# A helical minibinder against a Nocardia DUF4286 protein

The target was a DUF4286 domain-containing protein from Nocardia: MQMMVFSTPREGMDDEYNTWYNEVHIPELLQIDGLKSCSRYRAAEMEGQGATHRYLAVYEIDGDPEAVFKQMRENSVSGRSTLSPALDPRATQVTFWEPIQ

The starting design was an 82-residue minibinder: PGVEDYLGELRRLLERAGRLSPRELRRQVFAIAERMAGAAAGRPVDDVLEAVLDVFDPFPDLSVFYWIVYFLLVDADMRRRR

Structure prediction before any mutation:
């Protein structure tokens, strides 16, 4: 299963967002068993592509998704998750994708 | 009590958040979200999440606590589907 997170940081905060994402957020998330990897992308400057967000993070979940989400919940409740003020919930879309067989 | 009652409780909590420690605020957000997740059964989770976003809109500096609510609602919705 892949979790694909589309996002646009709060106005003027791209550098802060990318620094936090790469140096804090990904290292914290990858400590979770069953969360194998994260790859990040910026929307390409291509005419007519219709991108609605500036960034994409693709997380590979190779363990039990329920166990991964349980750990994410526990980290949030305990305050072990460090979140950036650059993160804008209104401009963040979290989607889940299963492979086609 | 329904989802709308818990949205009201959440809004009132965020209005007084400056008088709470971050640890206490997380605890209270979690408690409301847990009850809201139970009350949200039979409603599309995306509709409930949009209503939660509306509660957080006036409090941009508290938006990090939105993610506690997000994970609880999504986790509860996923458990109900299995």
């Amino acid at each position: 299963m892949q979790m694909m997170v589309f996002s646009t940081p709060r106005e003027g905060m791209d550098d802060e967002y990318n620094t936090w994402y790469n140096e804090v957020h990904i290292p914290e998330l990858l400590q979770i068993d069953g969360l194998k990897s994260c790859s990040r992308y910026r929307a390409a400057e291509m005419e007519g592509q219709g991108a609605t967000h500036r960034y994409l993070a693709v997380y590979e979940i190779d363990g039990d998704p329920e166990a991964v989400f349980k750990q994410m919940r526990e980290n949030s409740v305990s305050g072990r998750s460090t979140l950036s003020p650059a993160l804008d919930p209104r401009a963040t879309q979290v989607t889940f994708w299963e492979p086609i067989q | 009590p329904g989802v709308e009652d818990y949205l009201g409780e959440l809004r009132r909590l965020l209005e007084r958040a400056g008088r709470l420690s971050p640890r206490e605020l997380r605890r209270q957000v979690f408690a409301i979200a847990e009850r809201m997740a139970g009350a949200a059964a039979g409603r599309p989770v995306d509709d409930v999440l949009e209503a939660v976003l509306d509660v957080f809109d006036p409090f941009p500096d508290l938006s990090v606590f939105y993610w506690i609510v997000y994970f609880l609602l999504v986790d509860a919705d996923m458990r109900r589907r299995r």

The site considered here ran from a helical stretch of the target, E66 to S78, through a loop containing L83, L87, P89 and R90, to the strand residues T92 and V94. It mixed nonpolar side chains with charged ones.

Every structure was computed, and every effect reported rests on a prediction about the interface rather than on a measurement. Each round made one or two swaps in the current lead, the best design up to that point.

## Binder helices 2, 3 and 4

In round 1, predicted affinity for the target after D57→Y was about unchanged. The swap replaced an acid on binder helix 3 with an aromatic ring. Neither the starting design nor the variant could be placed reliably on the target, so no contacts could be compared, and the starting design remained the current lead.

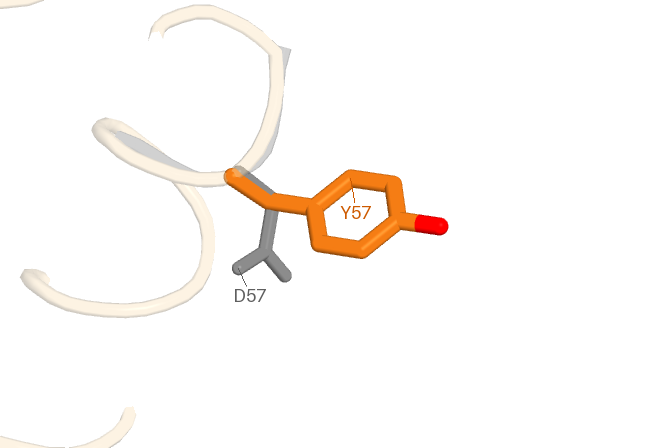
Binder swap D57→Y, with the old side chain gray and the new one orange; target residues, blue in the close-ups, are too distant to be drawn here. Here and below, any dashes link polar atoms that lie close in one sampled model; the text counts only contacts that most of the models share.

According to the prediction, the F30→W variant of round 2 bound the target worse than the current lead. Tryptophan enlarged an already bulky side chain on helix 2. Crowding was a possible cause, although neither design had a dependable placement to show it.

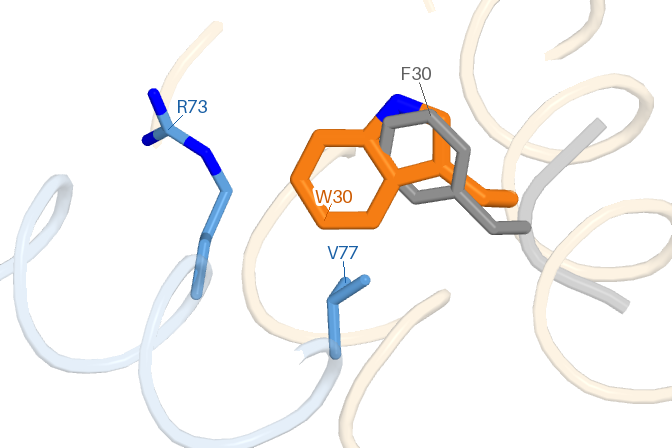
Binder swap F30→W, with target residues R73 and V77.

Round 3 combined E50→P with L72→F, and the expected effect on affinity was detrimental. Proline removed a charge and a backbone hydrogen-bond donor from helix 3, while phenylalanine added bulk to helix 4. The binding mode stayed uncertain, and either swap could have been responsible.

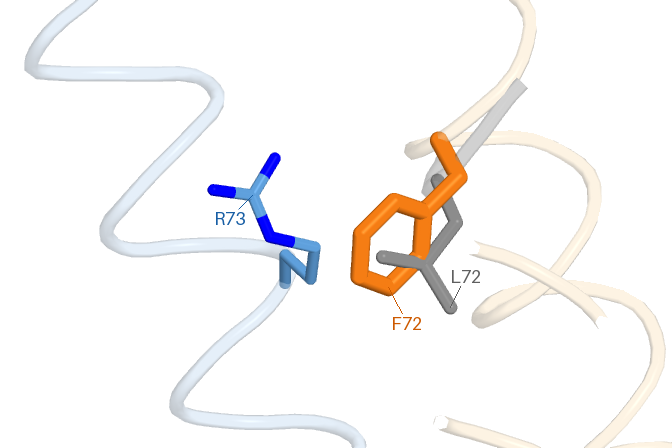
Binder swap L72→F, with target residue R73.

The round 4 variant, R26→Y with Y66→L, behaved in the prediction as a compromised binder. Helix 2 traded a positive charge for an aromatic ring, and helix 4 gave up a ring for a smaller aliphatic group. No trustworthy contacts explained the decline.

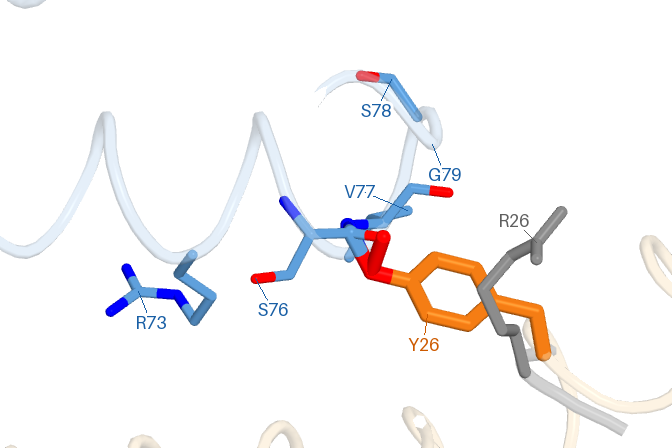
Binder swap R26→Y, with target residues R73, S76, V77, S78 and G79.

When introduced alone in round 5, Y66→I impaired modelled binding. Isoleucine kept this helix 4 position hydrophobic but lacked the flat ring and hydroxyl of tyrosine. The complex remained ill defined, though the result suggested that hydrophobicity alone was not enough here.

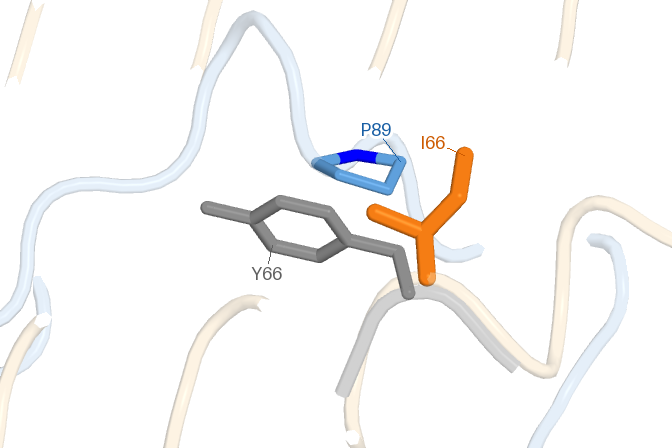
Binder swap Y66→I, with target residue P89.

After L53→R and F71→R in round 6, predicted affinity was reduced. Hydrophobic residues on helices 3 and 4 both became arginine, whose charge is costly to bury. That cost may have mattered, but the swaps were not separated and the binder's position was unresolved.

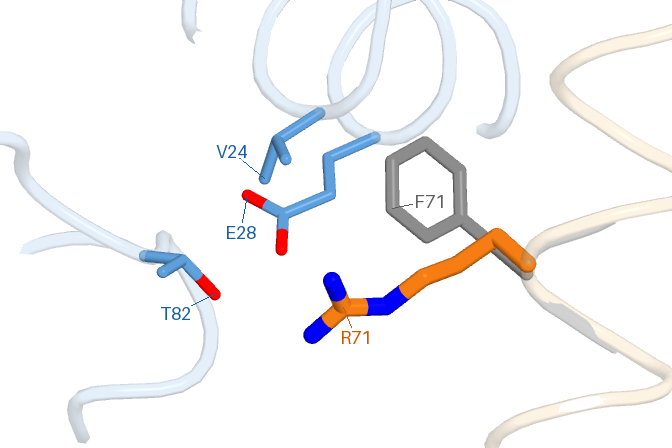
Binder swap F71→R, with target residues V24, E28 and T82.

The R26→L variant of round 7 was predicted to bind less well than the current lead. On helix 2, leucine gave up both the reach and the charge of arginine. Without a reliable complex, it was unclear which mattered more.

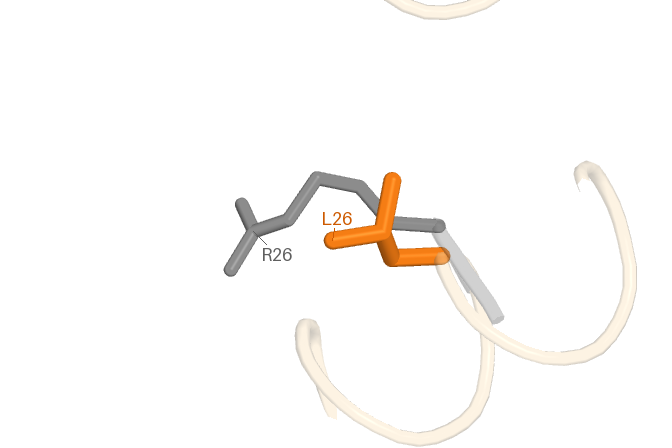
Binder swap R26→L, with no target residue near enough to be drawn.

Round 8 paired R26→L with D57→R, and the computed effect on affinity was unfavorable. Reversing the charge at position 57 on helix 3 thus did not rescue the leucine swap. Its own contribution was unknown, as were the variant's contacts.

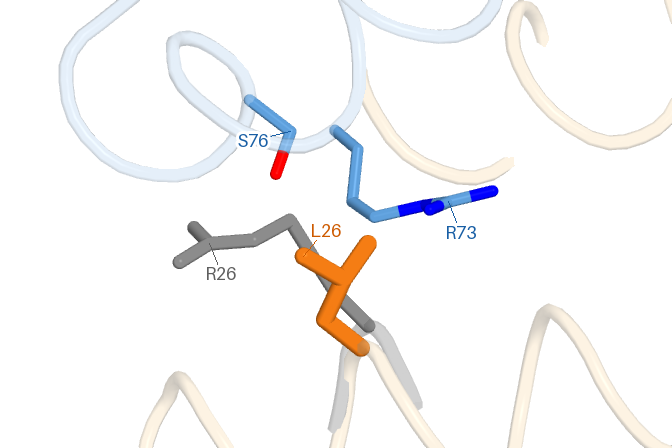
Binder swap R26→L, with target residues R73 and S76.

In round 9, the variant carrying D75→W and R79→E was modelled as a weaker binder. Toward the end of helix 4, a small acid became a large aromatic residue, and a positive charge one turn later became negative. With no settled placement and both changes made together, neither could be singled out.

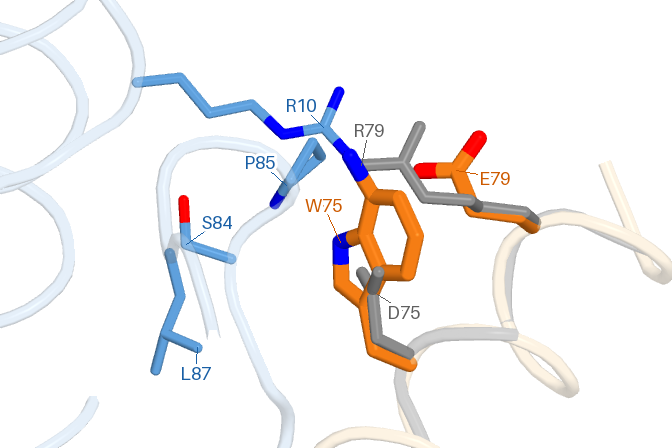
Binder swaps D75→W and R79→E, with target residues R10, S84, P85 and L87.

Introduced in round 10, E50→T weakened predicted binding. Like the earlier proline, threonine removed an acid from helix 3 and was less suited to a helix than glutamate. Either property offered a plausible reason, but the geometry was too uncertain to decide.

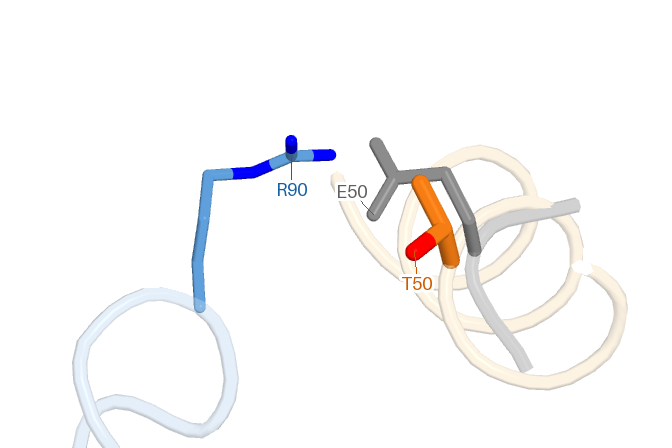
Binder swap E50→T, with target residue R90.

In round 11, computed affinity fell after Y66→R, again without interpretable contacts. A charged replacement on helix 4 had now fared poorly alongside the aliphatic ones, which suggested a preference for the tyrosine ring. None of the swaps so far was carried forward.

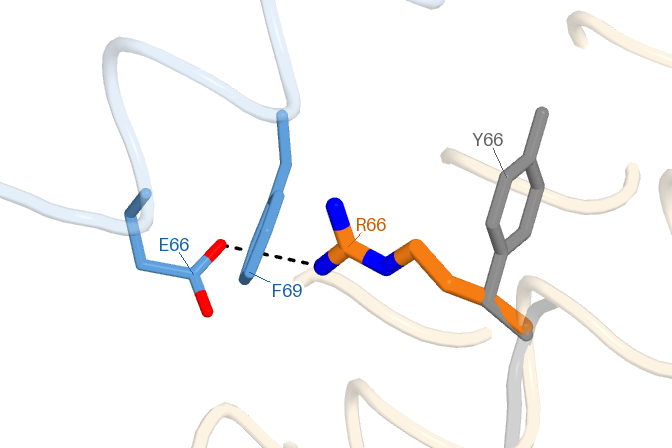
Binder swap Y66→R, with target residues E66 and F69.

According to the prediction, the L72→I variant of round 12 bound far better than the current lead, and it took that place. The binder now adopted a well-defined position, with I72 on helix 4 resting against target R73, whose long side chain offers nonpolar surface as well as charge.

Leucine and isoleucine are isomers, so the gain probably reflected shape: branching closer to the backbone may have improved the fit against the target or within the binder. This contact alone hardly explained so large an effect.

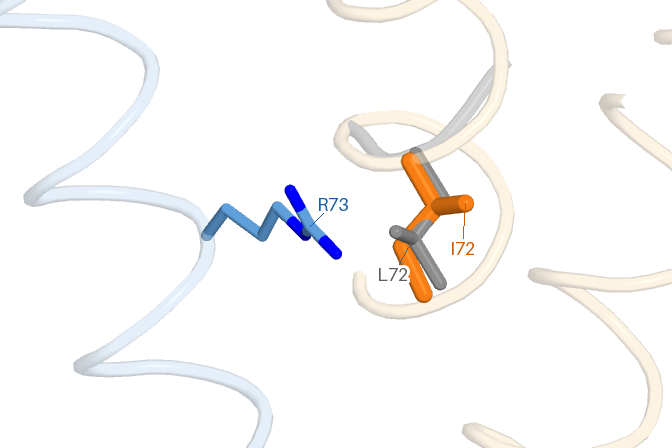
Binder swap L72→I, with target residue R73.

## Binder helix 3 and the C-terminal tip

Round 13 made the swaps L53→Y and R82→N, and the expected effect on affinity was strongly detrimental. In the current lead, L53 on helix 3 lay against target P89 and R90, while the binder's terminal R82 formed a salt bridge with target E66. The variant could no longer be placed with confidence and was set aside. Tyrosine may have been too large for the space beside the target loop, and neutral asparagine could not keep the salt bridge, but their shares of the loss were unknown.

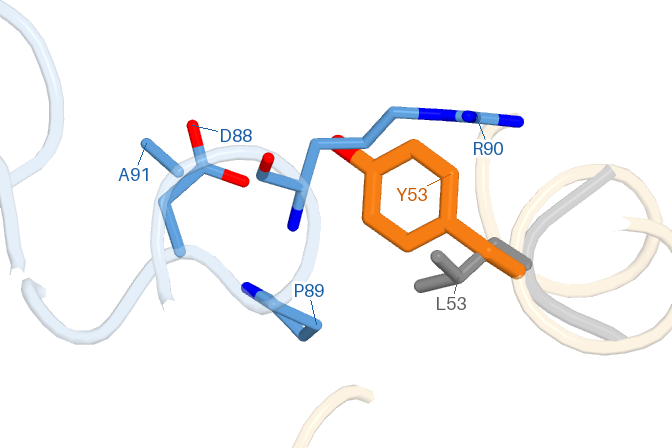
Binder swap L53→Y, with target residues D88, P89, R90 and A91.

## The target's helical face from K70 to V77

In round 14, variant F30→V behaved in the prediction as a greatly improved binder and became the current lead, retaining I72. Both the old ring and the smaller valine on helix 2 touched target V77, so the differences lay elsewhere. Binder Y70 gained contact with target F69, and binder I72 reached target V77, which binder I68 no longer touched. Binder R79 also ceased to sit near the like charge of target R73.

The smaller residue may have let helix 4 settle more favorably on the target. That reading also fitted the poorer result with the larger tryptophan at position 30.

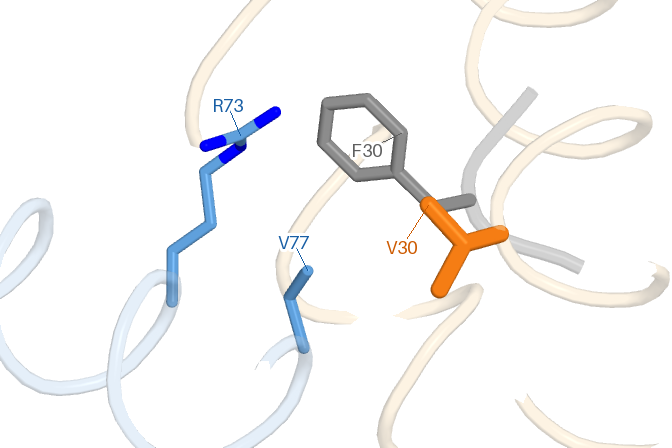
Binder swap F30→V, with target residues R73 and V77.

When introduced together in round 15, I68→P and R79→E improved predicted binding, and both joined V30 and I72 in the current lead. On helix 4, R79 had pressed against target K70, placing positive charges side by side, whereas E79 formed a salt bridge with that lysine. Binder position 68 only grazed target S76, whether as isoleucine or proline, and binder I72 lost its contact with target R73.

Turning repulsion into attraction was the likelier explanation, especially as proline usually strains a helix, but neither swap was tested alone. R79→E had also appeared in the weaker round 9 variant, with a different partner swap and an earlier background.

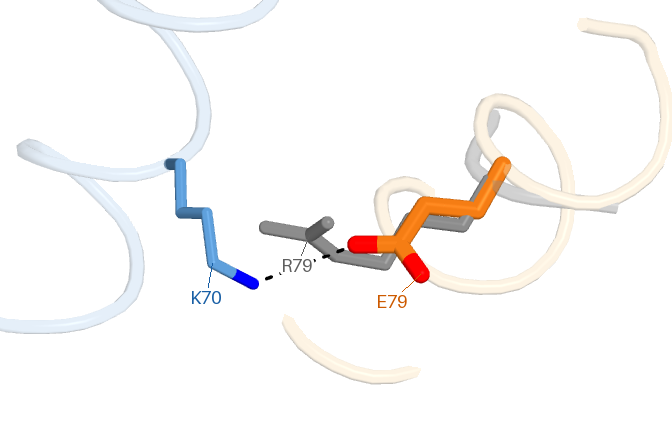
Binder swap R79→E, with target residue K70.

## The target loop at R90

In round 16, predicted affinity after E50→D was essentially unchanged, and the current lead kept E50. Both acids reached from helix 3 to form a salt bridge with target R90. Together with the earlier threonine result, this suggested that negative charge mattered more here than side-chain length.

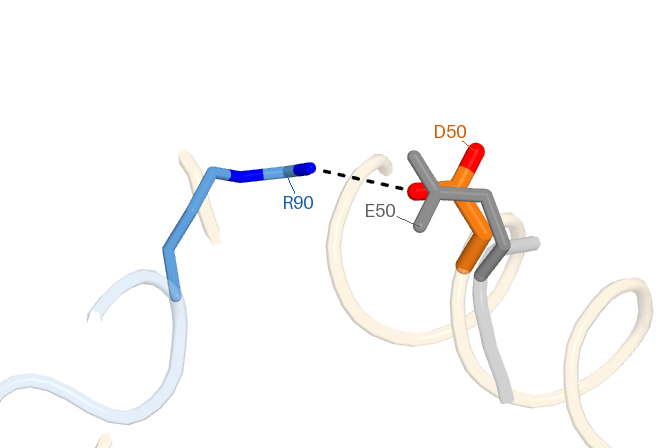
Binder swap E50→D, with target residue R90.

## The interface as a whole

The best design overall carried F30→V, I68→P, L72→I and R79→E. It had a confidently modelled interface and was predicted to bind far better than the starting design.

Its sequence was: PGVEDYLGELRRLLERAGRLSPRELRRQVVAIAERMAGAAAGRPVDDVLEAVLDVFDPFPDLSVFYWPVYFILVDADMERRR

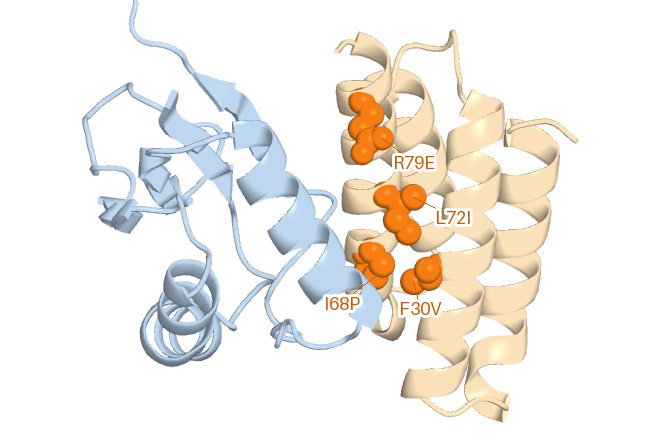
The final complex, with the target pale blue, the binder pale orange and the side chains that differ from the start as orange spheres.

The predictions favored a binder whose helix 4 laid aromatic and aliphatic side chains across the site. Binder W67 lay against target L83, L87, P89 and T92, and binder F71 against target F69, M72, R73 and S76. Binder Y70, V74 and M78 also gathered around target F69, while binder L53 and Y66 covered target P89. Target V77 was best served by compact, branched residues at binder positions 30 and 72. Nearby, binder R26 rested on target S78 and G79, and elsewhere binder S63 made a hydrogen bond to target R10.

Around this nonpolar center, the favored design matched the target's charges. Binder E50, D54 and D57 paired with target R90, binder E34 and D75 with target R73, and binder D75 and E79 with target K70. Binder R82 supplied the positive partner for target E66.

The predictions argued against a bulky ring at binder position 30, leucine at 26 or 72, and loss of either the tyrosine at 66 or the acid at 50. On the weaker evidence of paired swaps, they also discouraged larger or charged residues at 53, arginine at 71, removal of the charges at 75 and 82, and a positive side chain facing target K70.